Substitutions in an antibody Fv against a phage tail assembly chaperone

The surface this antibody covers, on a tail assembly chaperone from Caudoviricetes, takes in a helical face that mixes hydrophobic and acidic side chains, a loop bearing lysine and proline, and a second helix running into the C-terminal tail. All the structures and binding outcomes we will discuss are computed, not measured.

Here is the target: MGNVFTLDSVREEVEREFAPVTVDMAEGSVVLRNVLRVPKLRRDKVFKLIDELDAATKDADGKPIPEEDLGFEHMERTAGSAIELIRLVADSDKLAEILCAALEDDVALTLAVFGKWMEVTQPGEAERSQS

And here is the starting Fv: VH: QITLKESGPTLVKPTQTLTLTCTFSGFLFATGVIQISWIRQPPGKALEWLASISGNDRKYNNPSLKSRLTVTKDTSKNQVVLTMTNMDPVDTATYYCARIPVFVGYPHFDAIWGQGTLVTVSS VL: DIQMTQSPSSLSTSVGDRVTITCRASQDIYNYLAWYQQKPGKAPKLLIYAASSLQSGVASRFSGSGSGTDFTFTISSLQPEDVATYFCQQNYERPWTFGQGTKLEIK

Computed backbone of the complex, before any changes:
Amino acid sequence: MGNVFTLDSVREEVEREFAPVTVDMAEGSVVLRNVLRVPKLRRDKVFKLIDELDAATKDADGKPIPEEDLGFEHMERTAGSAIELIRLVADSDKLAEILCAALEDDVALTLAVFGKWMEVTQPGEAERSQS
Amino acid sequence: QITLKESGPTLVKPTQTLTLTCTFSGFLFATGVIQISWIRQPPGKALEWLASISGNDRKYNNPSLKSRLTVTKDTSKNQVVLTMTNMDPVDTATYYCARIPVFVGYPHFDAIWGQGTLVTVSS
Amino acid sequence: DIQMTQSPSSLSTSVGDRVTITCRASQDIYNYLAWYQQKPGKAPKLLIYAASSLQSGVASRFSGSGSGTDFTFTISSLQPEDVATYFCQQNYERPWTFGQGTKLEIK
Repeated sequence: MGNVFTLDSVREEVEREFAPVTVDMAEGSVVLRNVLRVPKLRRDKVFKLIDELDAATKDADGKPIPEEDLGFEHMERTAGSAIELIRLVADSDKLAEILCAALEDDVALTLAVFGKWMEVTQPGEAERSQS
Repeated sequence: QITLKESGPTLVKPTQTLTLTCTFSGFLFATGVIQISWIRQPPGKALEWLASISGNDRKYNNPSLKSRLTVTKDTSKNQVVLTMTNMDPVDTATYYCARIPVFVGYPHFDAIWGQGTLVTVSS
Repeated sequence: DIQMTQSPSSLSTSVGDRVTITCRASQDIYNYLAWYQQKPGKAPKLLIYAASSLQSGVASRFSGSGSGTDFTFTISSLQPEDVATYFCQQNYERPWTFGQGTKLEIK
């Protein structure tokens, strides 16, 4: 009885709450870590990239640029930044480079992988448990 | 679990300065895609946006009130603070802090509001 | 400032009925429009974002449509727990502005 816990039990709670995105490839599975599980030096770069991506979707007055007014150049810049982010959050630099090589020629796939990662990192919930 | 809670005085005299604190938890407030906003609702009237501050410290004030409003944050305490000067009885309202989503370029986040705190301005 | 005009201001109808509420913006706001539900003494709850996208965990009887300046919110079959005031909000241009609300009651 009391407030004693093991480090492993707390680690399991953290892993559930801040779950990663895992990308399965023929060459192996790369884990894209939740931002709170990324070392501080890499995490600071991730925040800077997210802020750059957000700023690119806004005009000078901070109003959103409608999707119909965003061109292919915006999509290519977003994909480029997303690839850099994936390298920062991956648990294996080797597998990350294999993933990123596959993404560099596929903007739609790159943005889909980035989108899935963003959902995990900024929980505002896509769904809530109703128990 | 994501929560926001307003705290501060419930009674303020005319001309005084109102200071409200929003204490939040359960989300990362470090980037521009997340904003915390102050919104008020006078009794029986529409909601009015007052001010917002982003995780990367961008600040936005309603132009109709902007000389009266200051919004700041202390990320080490998970707090956002609103200061509103020269209070008047017409400023009587329920004051909310909320995390309101940004719709562009990212997965959608839920809007999460605090319970609100009624601030009455009277002599 | 972008003005949001809601109609009707109040509505009394029966369980099972279809409810329609409209919102008009004073200028083009594309699809940057949200619908909220607010029950007495409670904070608003987001139901619809981006004019027509259903917030996660919200019942499928709620829907939204429209773009530009004219927007519609629909409850396909009214339930007793849907008694509330409903607001639209534009988040295209600051200051973000809200409709005056529609009080929905059951006969």

We number sequentially along each chain, without an antibody numbering scheme. At the outset, CDR-H1 lies against target Phe47 and Ile50, CDR-H3 reaches from the loop to the tail, and the light chain covers target Lys63, Pro64 and Pro66. Each mutant is built on the current lead and compared with it.

1. We begin in CDR-H3 with heavy-chain Tyr106Leu and Asp110Ile. The tyrosine has no steady partner, while the aspartate makes a backbone hydrogen bond with target Gly124. Computationally, this mutant binds far less favorably than the starting design. It yields no reliable pose, so contacts cannot explain the loss or pin it on either substitution.

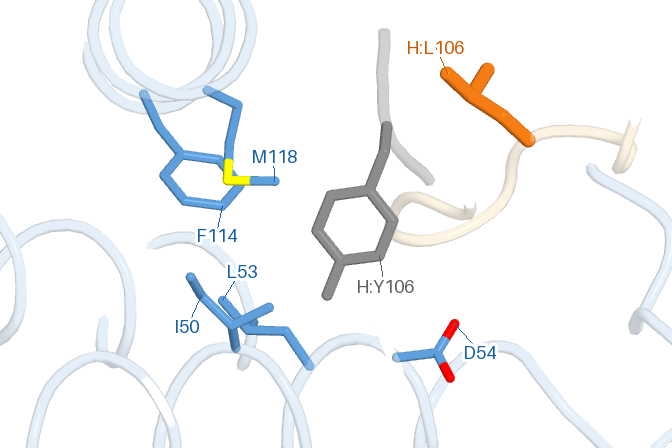
Heavy-chain Tyr106Leu is laid onto the earlier pose, with the old side chain gray, the new one orange, and target residues including Leu53, Phe114 and Met118 blue. These views use one predicted model apiece and draw its polar contacts as dashes; the discussion ignores those that don't recur across predictions.

2. Next come heavy-chain Pro101Phe and Gly105Ala, at CDR-H3 positions with no steady target contact. The prediction flags an affinity gain, and this mutant becomes the current lead. The pose shifts: the phenylalanine lies against target Met118, Gln122 and Pro123, and the alanine meets target Leu53. Heavy-chain Arg99 gains a salt bridge to target Glu125, while heavy-chain Pro107 and Phe109 lose contacts. Added hydrophobic packing probably helps, though we cannot divide the credit.

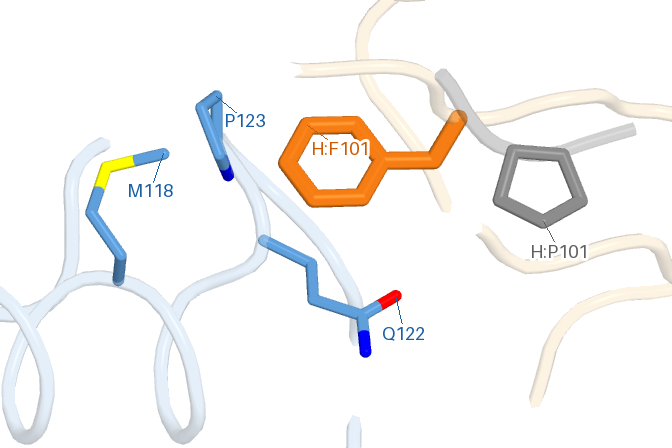
Heavy-chain Pro101Phe appears with target Met118, Gln122 and Pro123, the old binder laid onto the new pose.

3. Now take heavy-chain Tyr106Leu alone, with the tyrosine resting on target Gly115. Should we make it, predicted recognition stays about the same, so we keep tyrosine. Leucine touches target Leu111, Phe114 and Gly115, apparently an even trade. That casts suspicion on Asp110Ile in the first mutant, although the pose has since changed.

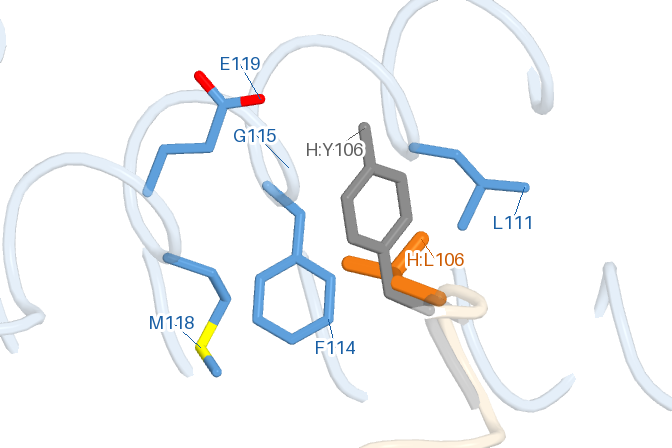
Heavy-chain Tyr106Leu is shown with target residues including Leu111, Phe114 and Gly115.

4. Light-chain Tyr32Lys replaces a CDR-L1 ring that sits against target Pro64. As a result, predicted affinity falls sharply, and the tyrosine stays. Lysine only grazes target Pro64 and Glu67. Aromatic faces pack well on proline rings, and a flexible, charged side chain is probably a poor stand-in, even with a glutamate nearby.

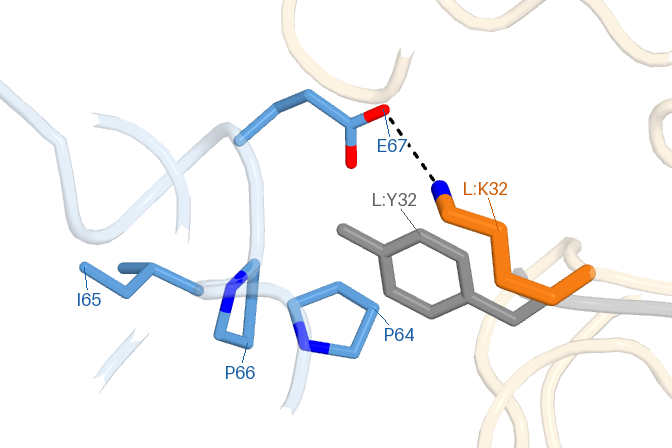
Light-chain Tyr32Lys is shown beside target Pro64 through Glu67.

5. In CDR-L3, light-chain Arg94Tyr changes a residue with no steady partner on the target. Computationally, this mutant binds more favorably than the current lead and takes its place. The tyrosine merely brushes target Asp61, but heavy-chain Val33, Val104 and Ala105 gain contacts with target Met118, Lys58 and Thr57, respectively. The benefit may therefore be indirect.

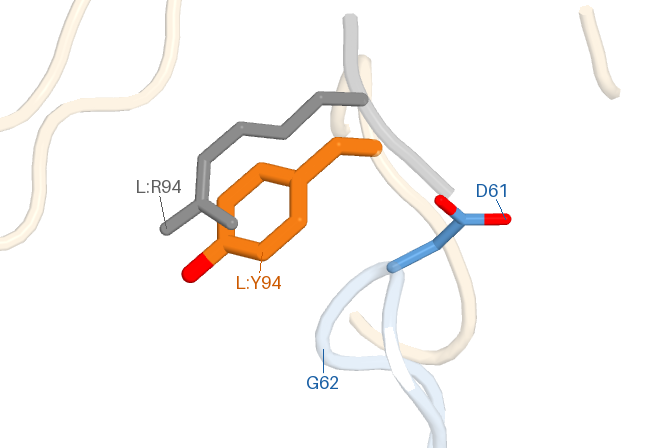
Light-chain Arg94Tyr appears with target Asp61 and Gly62.

6. We return to CDR-H3 for heavy-chain Asp110Tyr. In the current lead, the aspartate hydrogen-bonds to target Gln122 and forms a salt bridge with target Arg128. The flag here is a predicted affinity loss, so we keep aspartate. Tyrosine leans on Gln122 but makes neither polar interaction, suggesting that bulk cannot replace a matched charge.

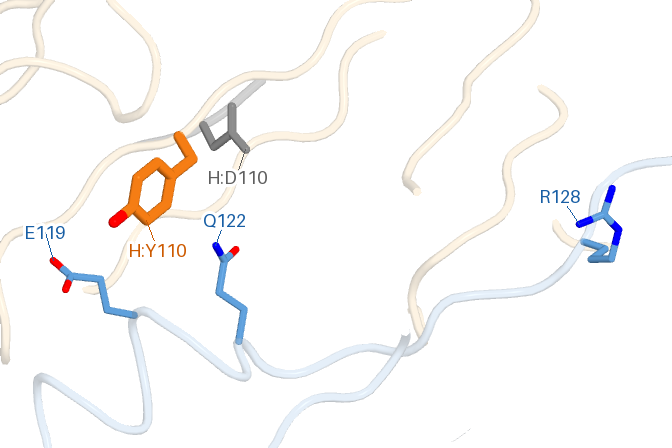
Heavy-chain Asp110Tyr is shown with target Glu119, Gln122 and Arg128.

7. This mutant pairs heavy-chain Val33Ile with Asp110Thr. The CDR-H1 valine touches target Ile50, Asp54 and Met118, and the aspartate holds target Gln122 and Arg128. Should both be made, recognition is expected to deteriorate, and neither goes forward. Isoleucine keeps Ile50 and Asp54 but loses Met118, while threonine rests on target Glu125. The missing salt bridge is a plausible cause, though the pair cannot establish it.

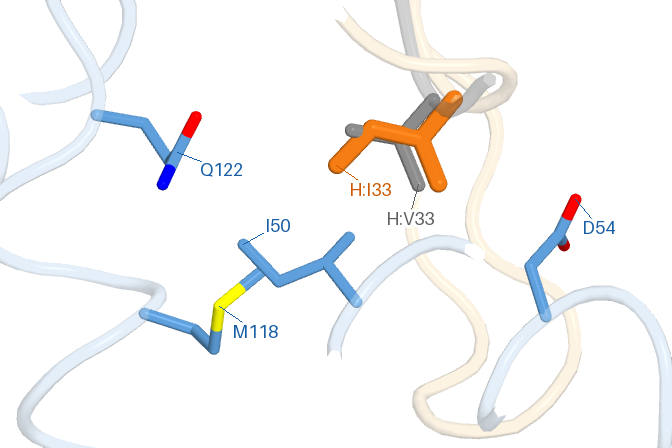
Heavy-chain Val33Ile appears with target Ile50, Asp54, Met118 and Gln122.

8. Light-chain Tyr92Val alters a CDR-L3 residue that spans target Lys63 and Pro64. With this substitution, computed affinity decreases, and we retain tyrosine. Valine still meets the proline but loses the lysine, probably because it is too short to cover both.

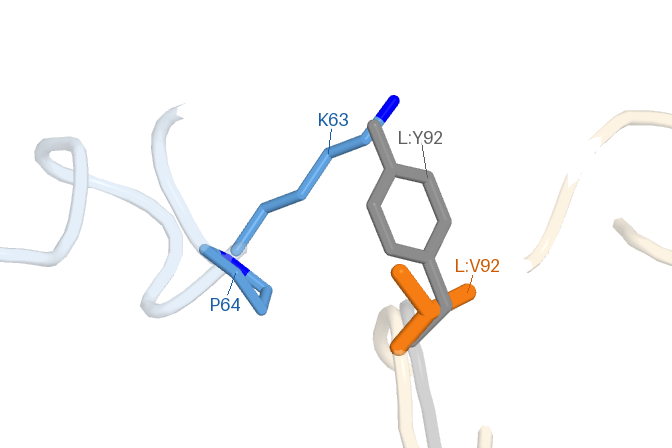
Light-chain Tyr92Val is shown beside target Lys63 and Pro64.

9. Light-chain Tyr30Val makes the same exchange in CDR-L1, where the ring lies on target Pro66. Computationally, the mutant binds comparably to the current lead, which we keep. Valine makes no steady contact, so this tyrosine–proline pairing appears to contribute little.

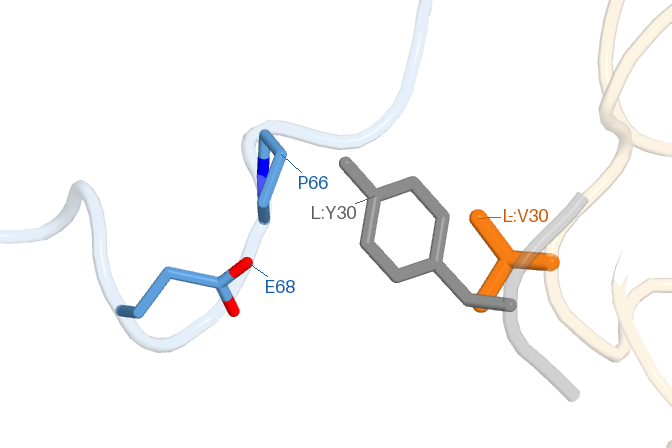
Light-chain Tyr30Val appears with target Pro66 and Glu68.

10. Heavy-chain Ile112Val shortens a side chain at the end of CDR-H3 that rests against target Arg128. The prediction flags little change in affinity, and isoleucine stays. Valine only skims the arginine, while heavy-chain Gln1 gains a backbone hydrogen bond with target Glu127. Those changes may offset each other.

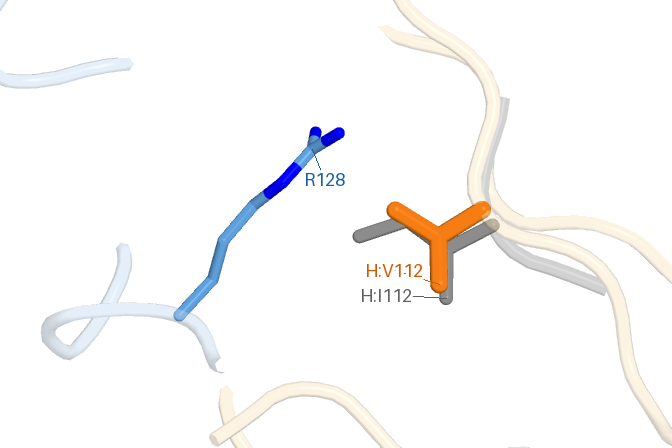
Heavy-chain Ile112Val is shown next to target Arg128.

11. In CDR-H1, heavy-chain Gly26Asn adds a side chain where the backbone hydrogen-bonds to target Ala126. Should we make it, modelled recognition continues essentially unaltered, so glycine remains. The same bond persists, presumably because it needs only main-chain atoms.

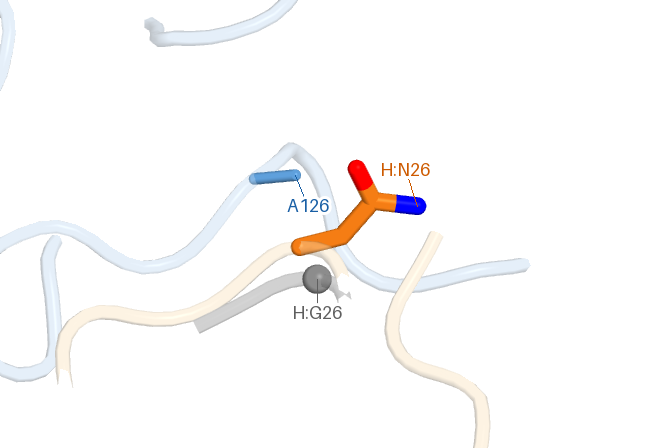
Heavy-chain Gly26Asn appears beside target Ala126.

12. Heavy-chain Ile112Leu moves the branch point of the side chain lying against target Arg128. As a result, predicted affinity decreases, and we keep isoleucine. Leucine hardly reaches the arginine, and heavy-chain Val33 loses target Met118. Since valine at position 112 also loosens the arginine contact without a penalty, the local contacts do not explain this result.

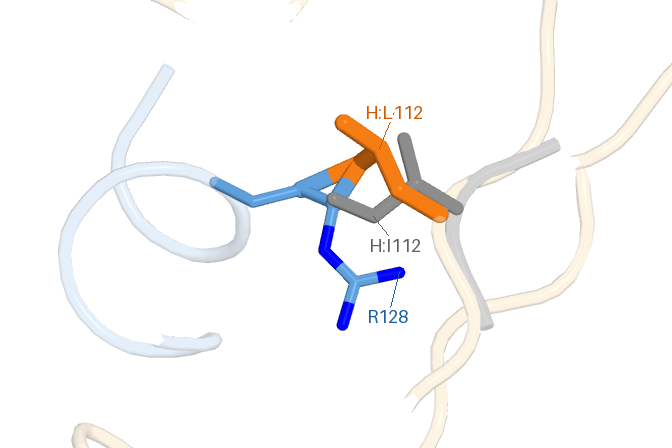
Heavy-chain Ile112Leu is shown with target Arg128.

13. Now we combine heavy-chain Val33Tyr and Asp110Tyr, replacing the valine against target Ile50, Asp54 and Met118 and the aspartate bonded to target Gln122 and Arg128. Computationally, this mutant binds far less favorably than the current lead and is set aside. No dependable pose emerges. Asp110Tyr alone costs less, so a large ring at position 33 may add a crowding problem.

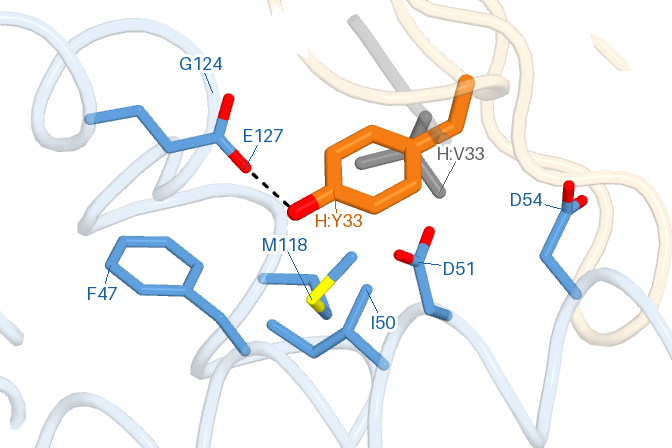
Heavy-chain Val33Tyr is laid onto the earlier pose, among target residues including Ile50, Asp54 and Met118.

14. Heavy-chain His108Ile changes a CDR-H3 residue that touches target Glu119. The flag is a predicted affinity gain, and this becomes the current lead. Isoleucine keeps Glu119 and adds target Met118, while heavy-chain Tyr106 gains hydrogen bonds to the backbone of target Leu111 and Gly115. An aliphatic side chain likely suits the methionine and helps seat the loop along this helix.

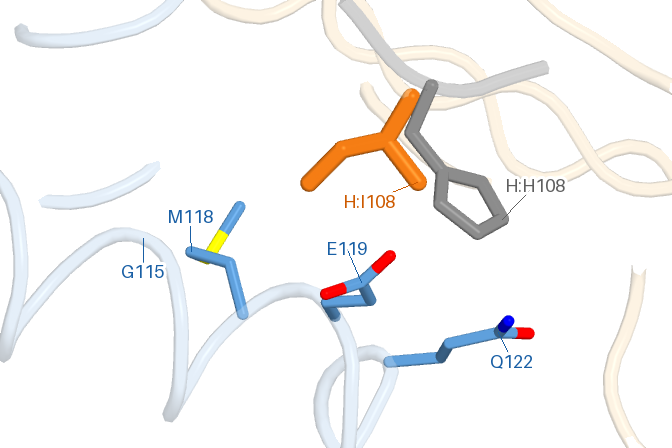
Heavy-chain His108Ile appears with target Gly115, Met118, Glu119 and Gln122.

15. Heavy-chain Val104Phe enlarges a CDR-H3 residue nestled against target Thr57, Lys58 and Pro64. Should it be made, recognition is predicted to deteriorate, so valine stays. The new residue makes backbone hydrogen bonds to Thr57 and Lys58 and reaches target Phe114, but neighboring heavy-chain Phe103 loses target Leu53, Asp54 and Phe114. One ring seems to gain its contacts by displacing another.

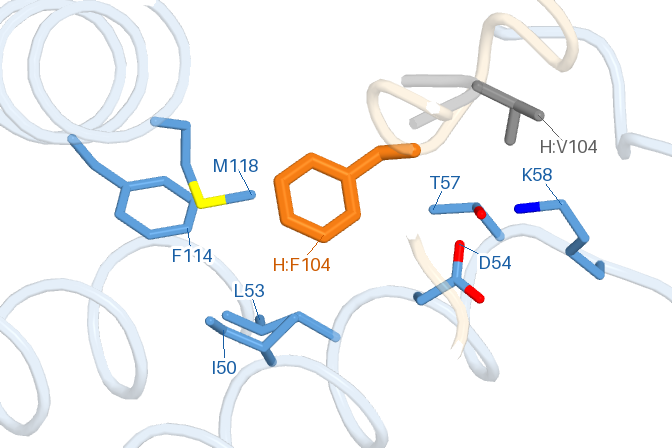
Heavy-chain Val104Phe is shown with target residues including Leu53, Thr57, Lys58 and Phe114.

The best design overall is mutant 14, which carries heavy-chain Pro101Phe, Gly105Ala and His108Ile with light-chain Arg94Tyr. It is predicted to bind far better than the start, and its interface is modelled with confidence.

Here is its sequence: VH: QITLKESGPTLVKPTQTLTLTCTFSGFLFATGVIQISWIRQPPGKALEWLASISGNDRKYNNPSLKSRLTVTKDTSKNQVVLTMTNMDPVDTATYYCARIFVFVAYPIFDAIWGQGTLVTVSS VL: DIQMTQSPSSLSTSVGDRVTITCRASQDIYNYLAWYQQKPGKAPKLLIYAASSLQSGVASRFSGSGSGTDFTFTISSLQPEDVATYFCQQNYEYPWTFGQGTKLEIK

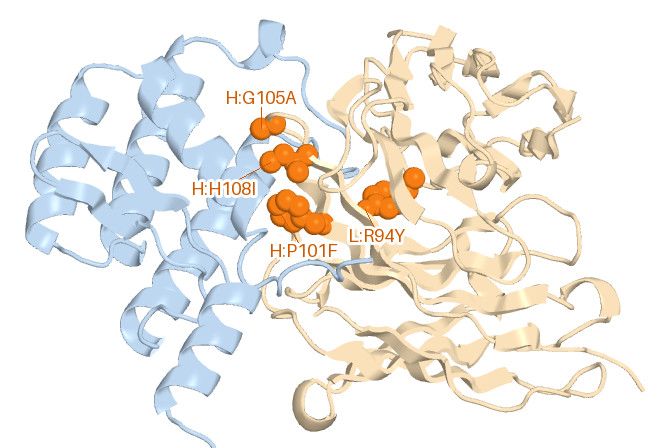
The whole final complex has the target in pale blue and the binder in pale orange, with side chains that differ from the start as orange spheres.

So what does this target want? The predictions favor a largely hydrophobic CDR-H3 across its helices: heavy-chain Phe101, Phe103 and Ile108 around target Met118, with compact heavy-chain Val104 and Ala105 by target Thr57. CDR-H1 covers target Phe47 and Ile50, apparently best with a modest side chain at position 33. At the tail, they favor matched charges, with heavy-chain Asp110 facing target Arg128 and heavy-chain Arg99 facing target Glu125. On the light chain, they favor aromatic rings at 32 and 92 against target Pro64, and tyrosine over arginine at 94.

They argue against giving up those rings or the heavy-chain aspartate, against leucine at heavy-chain 112, and against large rings at heavy-chain 104 and probably 33.